# Mutating a nanobody against a viral helix-turn-helix protein

The target is a viral helix-turn-helix DNA binding domain protein.

Target sequence: MSDHQRTLRTVAEANGWTRRVESPWSWWSESYVRETGGQSERIHLRWRQGRLTDVAAYNHIGVIVVPKRAKVREVRELLESARE

Starting nanobody, numbered sequentially along the chain: QLQLQESGPGLVKPSETLSLTCTVSGGSISDDDYYWGWIRQPPGKGLEWIGDIFRGRFPVYNPSLENRVTISVDTSKNQFSLKLSSVTAADTAVYYCARGRIIEGRRPETIVRGQGTLVTVSS

Predicted structure:
Amino acid sequence: MSDHQRTLRTVAEANGWTRRVESPWSWWSESYVRETGGQSERIHLRWRQGRLTDVAAYNHIGVIVVPKRAKVREVRELLESARE
Amino acid sequence: QLQLQESGPGLVKPSETLSLTCTVSGGSISDDDYYWGWIRQPPGKGLEWIGDIFRGRFPVYNPSLENRVTISVDTSKNQFSLKLSSVTAADTAVYYCARGRIIEGRRPETIVRGQGTLVTVSS
């Protein structure tokens, strides 16, 4: 597990996110889910050889962000965002 | 000009599988700048996101539906599809296929959608 992945996990726990490990058949490596008022937010992450390669974030309304380039700092900002 | 057209049965029996196809013209489903998906609007209610597929292979689904939903792509026909299993009356809605843009940063997302097709779940 990379230092970046460990950091994001720590940030997620501090901000009320629950980590899910995706099945080995999934494109995604892991996801983070946060419940607010019966609605969920979800962030999917894909790691390859210790590097973050893909991100998709969404909620009950739809997709929040799918960046062309996955950046650890931007995922951290999403995890740290206020619940809405 | 990009056009998205939904097709499939307008009536589905309870417990069966709802199956829709979106045909894309004026653009390519293989364009890595975009992702493709499905949304629906039940009568008298707001829009509900069903799921998207990225790069023709990597689906992300609404958690409330993920156990019943499959989105797939046929690049040779420039089409993508929705299957929703075990339907009930709650699945009655206007279904839209849609294209979203994969963007850098936090720019507002632009979604292009089809005209919609009503699917009624009834005995």

Nothing here is measured in a lab: the structures are computer predictions, and each effect is judged from the modelled interface.

## 1. Phenylalanine 58 to valine

Q: What happens when phenylalanine 58, in the binder's CDR2 loop, becomes valine?

A: The mutation is predicted to be neutral, so the starting design remains the reference, the best design so far. An aromatic ring gives way to a small branched side chain, but neither design sits reliably on the target, so there are no contacts to compare.

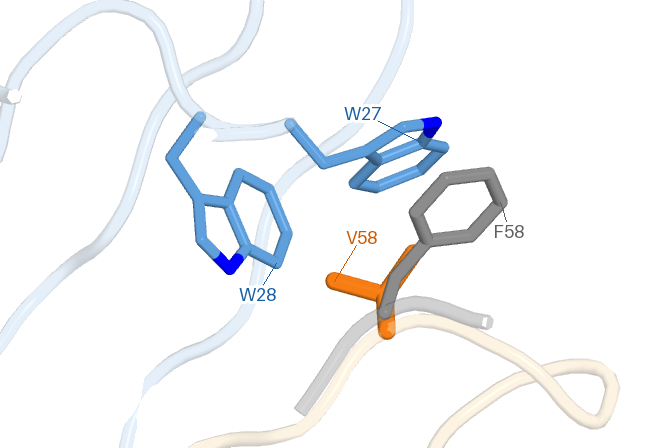
Phenylalanine 58 to valine near target Trp27 and Trp28, with the old side chain in gray, the new one in orange and target residues in blue. These views use one predicted model apiece and draw its polar contacts as dashes; the discussion ignores those that don't recur across predictions.

## 2. Phenylalanine 58 to tryptophan

Q: How does a larger ring, tryptophan, fare at the same position?

A: This mutation is predicted to be deleterious, and Phe58 stays. The extra bulk may be hard to accommodate, but with the binder's placement still uncertain, that is only a guess.

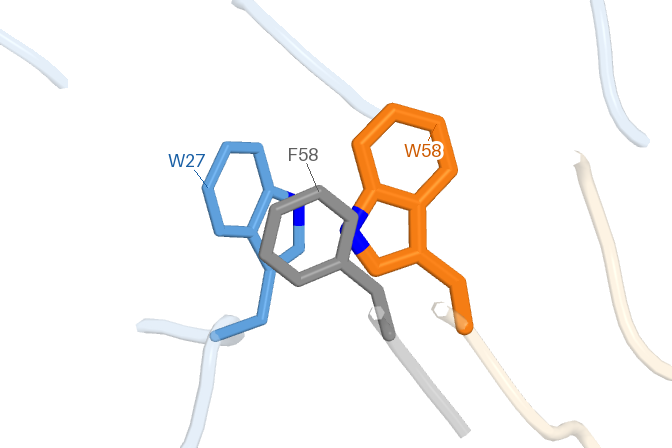
Phenylalanine 58 to tryptophan, shown with target Trp27.

## 3. Arginine 55 to aspartate

Q: What does reversing a charge in CDR2, arginine 55 to aspartate, do?

A: The predicted effect is deleterious, so Arg55 is kept. A long positive side chain becomes a short negative one, and neither model offers trustworthy contacts to explain the result.

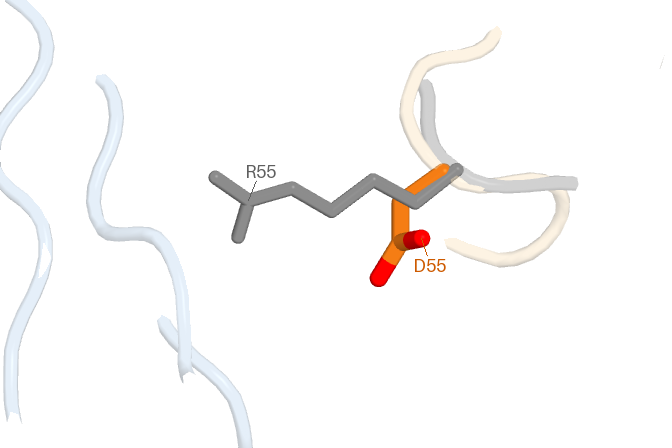
Arginine 55 to aspartate, with the old binder overlaid on the new pose and no target residue close enough to draw.

## 4. Glycine 56 to proline

Q: What if the next CDR2 residue, glycine 56, becomes proline?

A: Proline is predicted to be beneficial, and this mutant becomes the reference. The binder now takes a credible position on the target, although Pro56 makes no consistent contact itself. Glycine allows many backbone shapes and proline very few, so the mutation may hold CDR2 in a shape that presents its neighbours well.

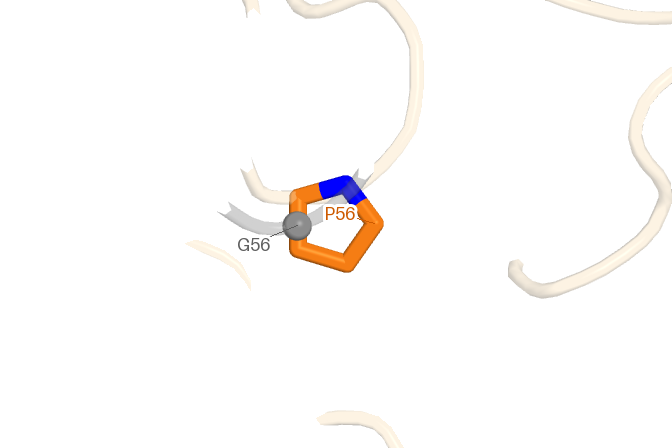
Glycine 56 to proline, with no target residue near enough to show.

## 5. Arginine 106 to methionine

Q: In CDR3, how does arginine 106 to methionine compare with the Pro56 reference?

A: It is predicted to be strongly deleterious and is dropped. Arg106 only grazes target Ile64 and Val65, yet with uncharged methionine the binder has no dependable placement. Such light contacts do not explain so large a loss.

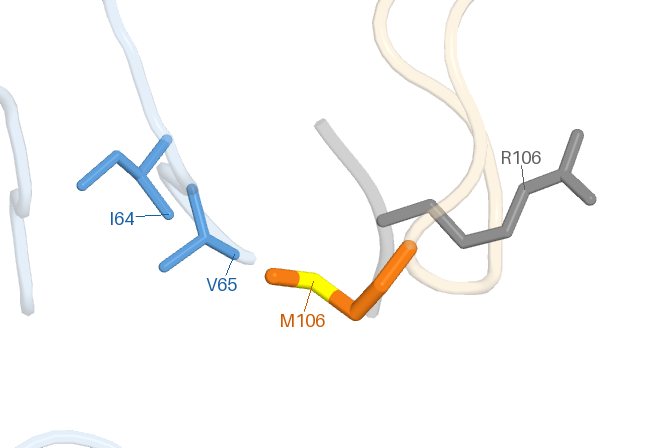
Arginine 106 to methionine, overlaid on the earlier design's pose beside target Ile64 and Val65.

## 6. Aspartate 52 to lysine

Q: What follows from changing aspartate 52, in CDR2, to lysine?

A: A strongly deleterious effect is predicted, and Asp52 stays. The aspartate rests against target Val63, whereas the lysine mutant cannot be placed with confidence. Lysine is both longer and opposite in charge, and either difference could be responsible.

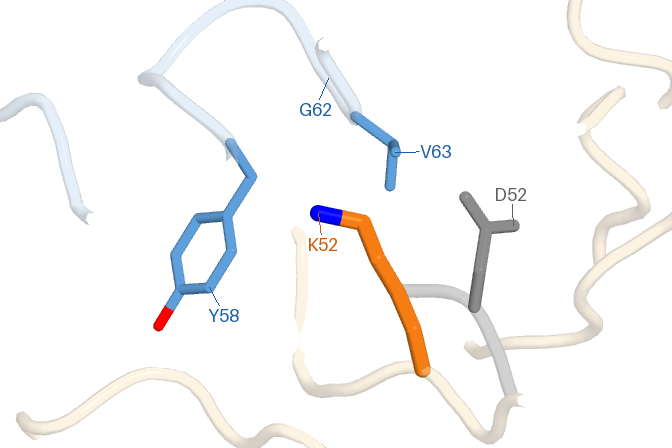
Aspartate 52 to lysine, with target Tyr58, Gly62 and Val63.

## 7. Valine 60 to tryptophan

Q: How does the binder respond to valine 60 to tryptophan in CDR2?

A: The mutation is predicted to be strongly deleterious, leaving the reference unchanged. Val60 packs against target Tyr58, and with tryptophan there the binding arrangement becomes uncertain. A compact hydrophobic side chain seems to fit where a double ring may crowd the interface.

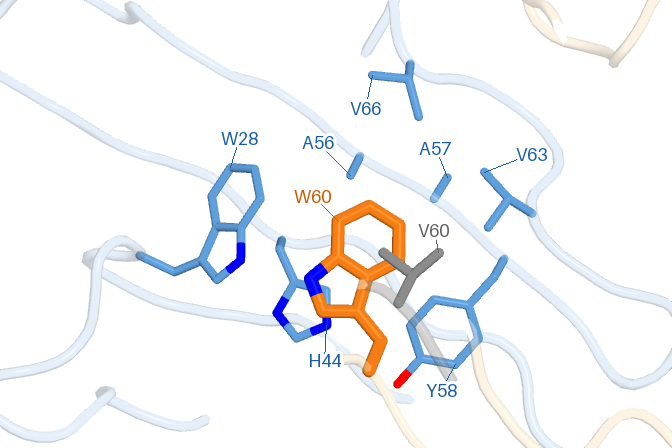
Valine 60 to tryptophan, among target residues including His44, Tyr58 and Val63.

## 8. Arginine 107 to tyrosine

Q: What is the effect of arginine 107 to tyrosine in CDR3?

A: The prediction is neutral, and the reference keeps Arg107. Both residues lie against target Ile64 and form a backbone-to-backbone hydrogen bond with it. That bond needs no particular side chain, which may be why this swap is tolerated.

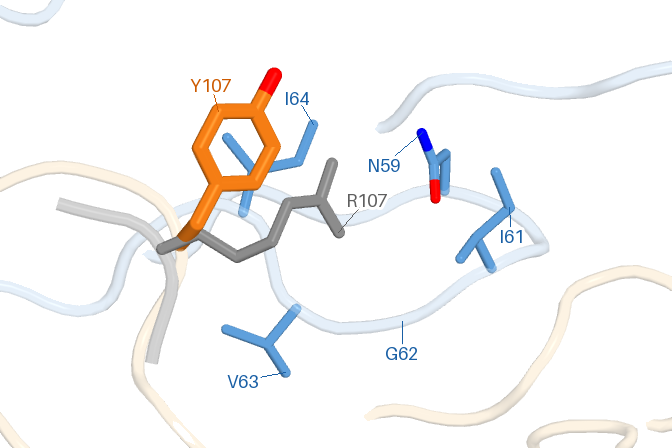
Arginine 107 to tyrosine, with target Asn59, Ile61, Gly62, Val63 and Ile64.

## 9. Aspartate 52 to glutamate

Q: What if CDR2 position 52 keeps its charge, with aspartate changed to glutamate?

A: Glutamate is predicted to be strongly deleterious and is not kept. Asp52 touches target Val63, but a side chain one carbon longer leaves no clear docking position. Since lysine also fares badly, the position probably depends on aspartate's short reach or exact geometry, and negative charge alone is not enough.

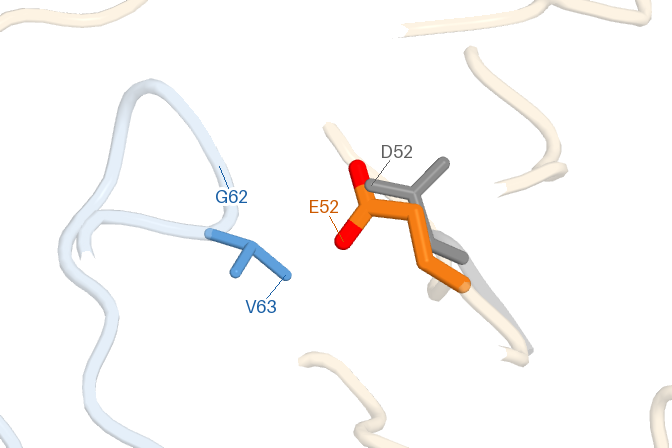
Aspartate 52 to glutamate, beside target Gly62 and Val63.

## 10. Tyrosine 61 to aspartate

Q: How does tyrosine 61 to aspartate, at the end of CDR2, turn out?

A: The computed effect is strongly deleterious, so Tyr61 remains. The tyrosine only brushes target Tyr58, too little to explain why the mutant loses its defined placement. The ring may instead support the nanobody's own structure in a way a small charged group cannot.

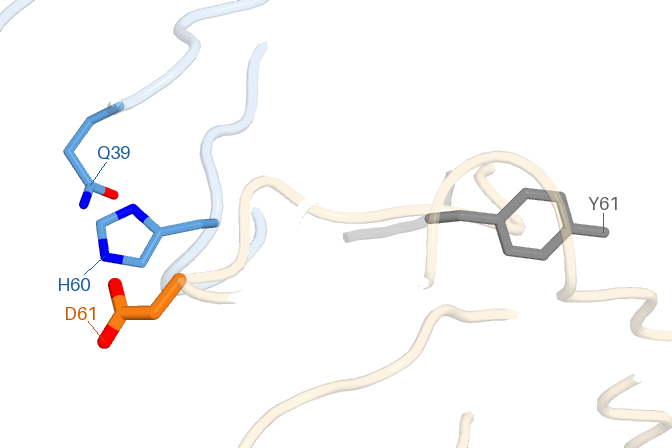
Tyrosine 61 to aspartate, superimposed on the earlier design's pose with target Gln39 and His60.

## 11. Phenylalanine 58 to isoleucine

Q: With Pro56 in place, what does phenylalanine 58 to isoleucine do?

A: It is predicted to be strongly deleterious, and Phe58 is retained. In this reference the ring lies against target Trp27 and Trp28, while the mutant has no reliable fit. A branched side chain may pack less well than a flat ring. Valine, also branched, is neutral in the starting design, but that design has no well-defined interface to lose.

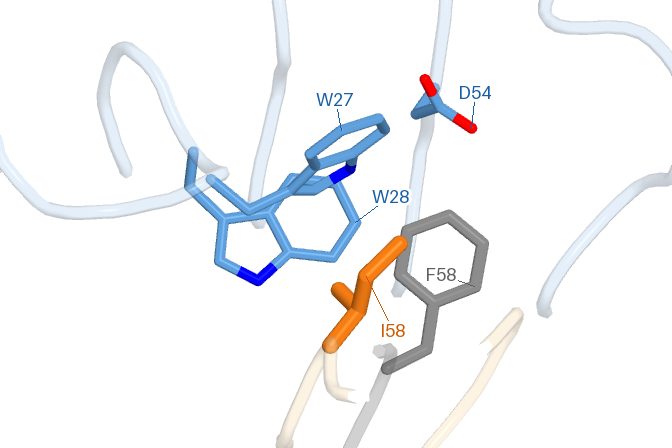
Phenylalanine 58 to isoleucine, with target Trp27, Trp28 and Asp54.

## 12. Arginine 106 to valine

Q: What about a short hydrophobic residue in CDR3, arginine 106 to valine?

A: Valine is predicted to be strongly deleterious and is set aside. Arginine's glancing contacts with target Ile64 and Val65 again give way to an uncertain complex. With both methionine and valine doing poorly, arginine's charge or hydrogen bonding may matter in a way those contacts do not reveal.

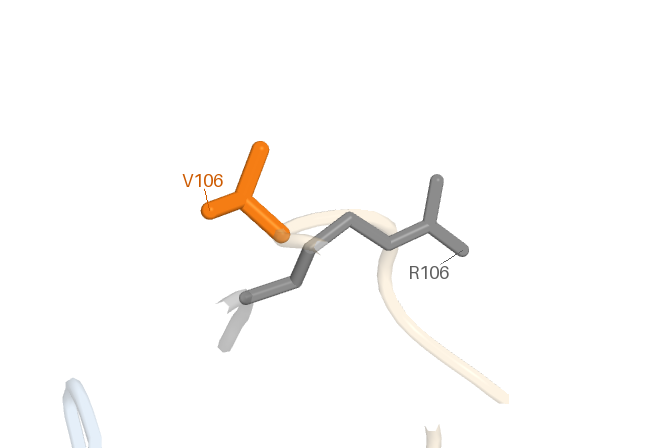
Arginine 106 to valine, overlaid on the earlier design's pose with no target residue within drawing range.

## 13. Isoleucine 102 to alanine

Q: What comes of shortening isoleucine 102, in CDR3, to alanine?

A: The change is predicted to be strongly deleterious, so Ile102 stays. Isoleucine presses against target Lys68, and the alanine mutant finds no convincing position. Lysine has a long hydrocarbon stem below its charged tip, and alanine is probably too small to pack against it.

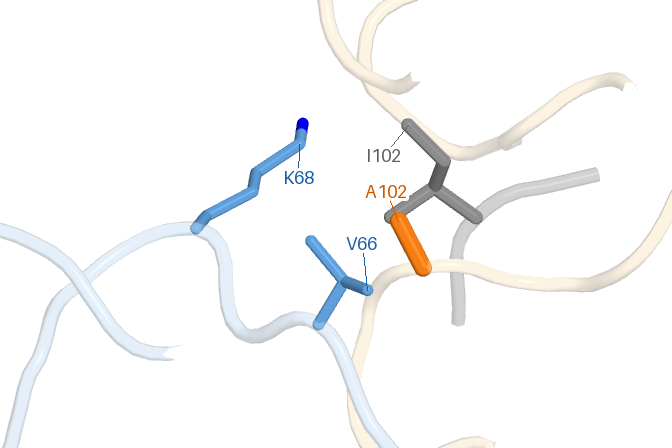
Isoleucine 102 to alanine, with target Val66 and Lys68.

## 14. Valine 60 to tyrosine

Q: Back in CDR2, how does valine 60 to tyrosine compare?

A: Its predicted effect is strongly deleterious, and the reference stands. Valine's contact with target Tyr58 is replaced by an interface too uncertain to read. Two large aromatic residues now give the same result, suggesting that room here is limited.

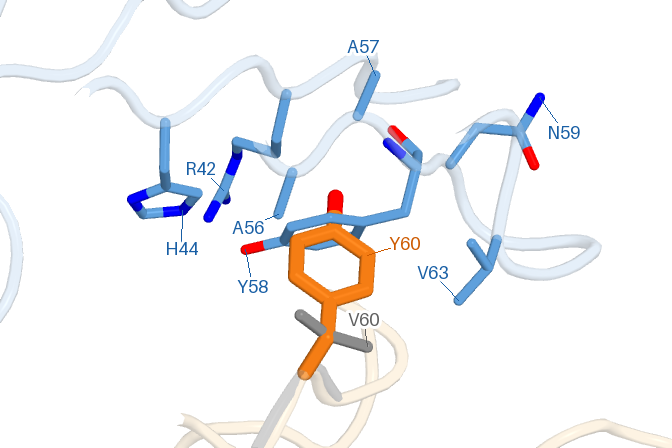
Valine 60 to tyrosine, laid over the earlier design's pose among target residues including Arg42, His44 and Tyr58.

## 15. Arginine 57 to aspartate

Q: What does the charge reversal arginine 57 to aspartate do in CDR2?

A: It is predicted to be beneficial, and Asp57 joins Pro56 in the reference. Arg57 has no lasting target contact, whereas Asp57 forms a salt bridge with target Arg46. That target strand also carries Arg48, so a positive binder residue nearby may be repelled.

The interface shifts too. Binder Phe58 leaves target Trp27 and Trp28 for His44, Arg46 and Val55, and binder Pro63 loses contact with target Ser40. The gain could reflect the new bridge, the removal of arginine or this repacking.

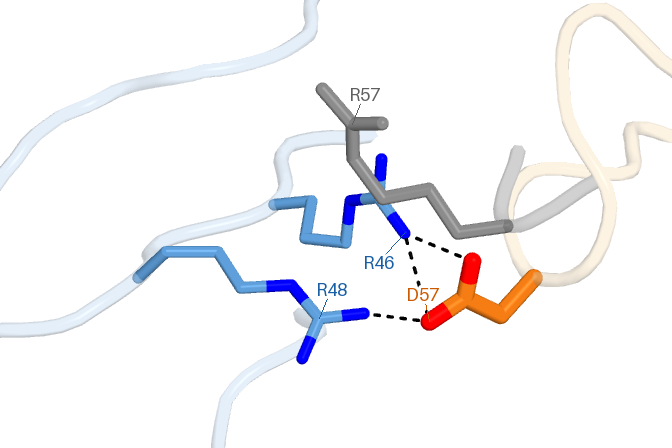
Arginine 57 to aspartate near target Arg46 and Arg48, with the old binder overlaid on the new pose.

## 16. Arginine 107 to leucine

Q: On this reference, how does arginine 107 to leucine fare in CDR3?

A: Leucine is predicted to be deleterious and is not carried forward. Arg107 now only skims target Val63 and Ile64, while leucine packs against both and makes a backbone-to-backbone hydrogen bond with Ile64. However, binder Glu104 loses its hydrogen bond to the backbone of target Lys68. Tyrosine is tolerated on the previous reference, so a shift in the loop seems a likelier cause than lost charge alone.

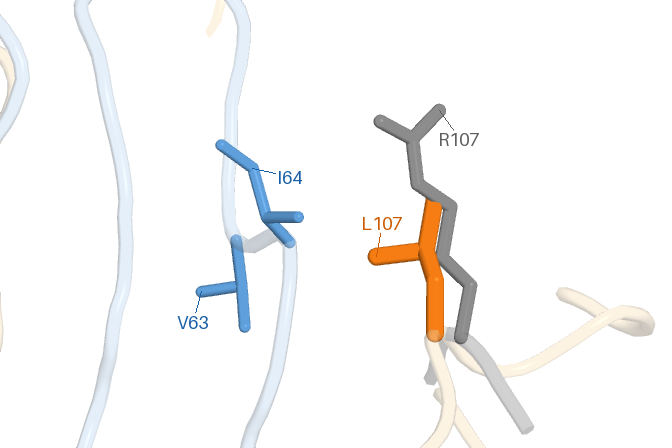
Arginine 107 to leucine, beside target Val63 and Ile64.

## 17. Aspartate 57 to alanine

Q: What happens when aspartate 57, in CDR2, becomes alanine?

A: The mutation is predicted to be neutral, and the reference keeps Asp57. The salt bridge with target Arg46 disappears, and Ala57 hydrogen-bonds to that residue through its backbone. The bridge therefore looks dispensable, and the earlier gain may owe more to removing arginine than to adding a negative charge.

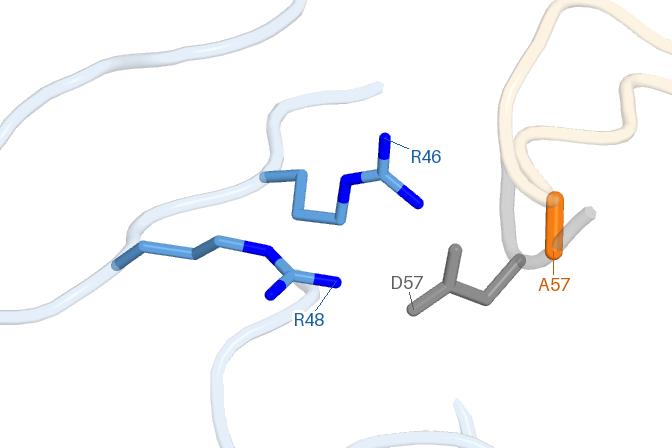
Aspartate 57 to alanine, with target Arg46 and Arg48.

## 18. Isoleucine 111 to aspartate

Q: What is the effect of isoleucine 111 to aspartate, late in CDR3?

A: Aspartate is predicted to be beneficial, making this mutant the reference. Neither residue touches the target consistently, so direct contacts do not explain the gain. Trading a hydrophobic side chain for a charged one might alter the loop's shape or better complement the positively charged target.

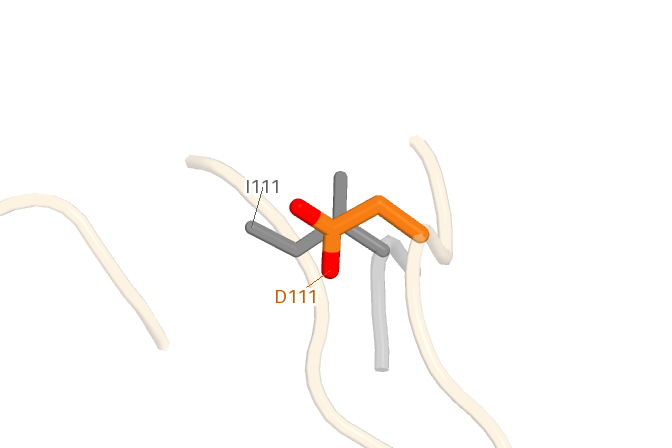
Isoleucine 111 to aspartate, with no target residue close enough to appear.

## What the target wants from a binder

The best design overall combines glycine 56 to proline, arginine 57 to aspartate and isoleucine 111 to aspartate. It is predicted to be far better than the start, and its interface is modelled with moderate confidence.

Final sequence: QLQLQESGPGLVKPSETLSLTCTVSGGSISDDDYYWGWIRQPPGKGLEWIGDIFRPDFPVYNPSLENRVTISVDTSKNQFSLKLSSVTAADTAVYYCARGRIIEGRRPETDVRGQGTLVTVSS

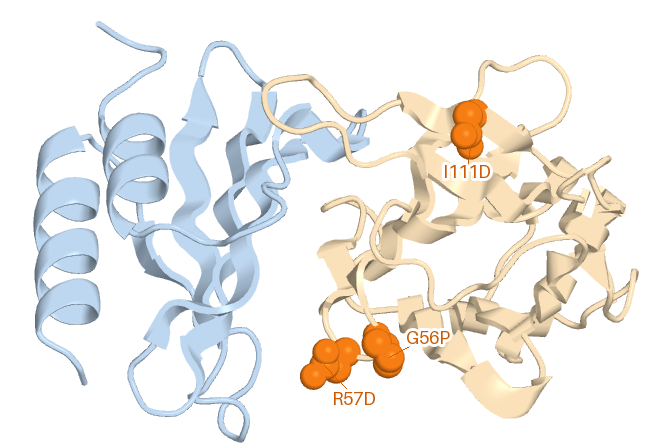
The whole final complex, with the target in pale blue, the binder in pale orange and side chains that differ from the start as orange spheres.

The modelled site consists mostly of strands and loops, mixing hydrophobic patches with positive charges. In the binder's CDR2, the predictions favor a short aspartate at 52, a compact valine at 60 against target His44 and Tyr58, and phenylalanine at 58 across target His44, Arg46 and Asp54 to Ala56. Charge preferences are local: binder Arg55 pairs with target Asp54, while position 57, facing target Arg46 and Arg48, does better with aspartate or alanine than with arginine.

In CDR3, the predictions favor hydrophobic Ile102 against target Val66 and Lys68, along with arginine at 106 and either arginine or tyrosine at 107. The hydrogen bond from binder Glu104 to target Lys68 may be worth preserving. Binder Pro56 and Asp111 appear to help indirectly.

Other modelled contacts are untested by mutation. Framework Trp49 covers target Tyr58 and His60 to Val63, binder Asn62 and Pro63 meet target His60, and binder Phe54 and Pro108 lie against target Val66. Salt bridges link binder Asp33 to target Lys68, and binder Glu66 to target Arg20 and Arg42.

In the binder, the predictions argue against longer side chains at 52, aspartate at 55 or 61, tryptophan or isoleucine at 58, large rings at 60, alanine at 102, hydrophobic replacements at 106 and leucine at 107.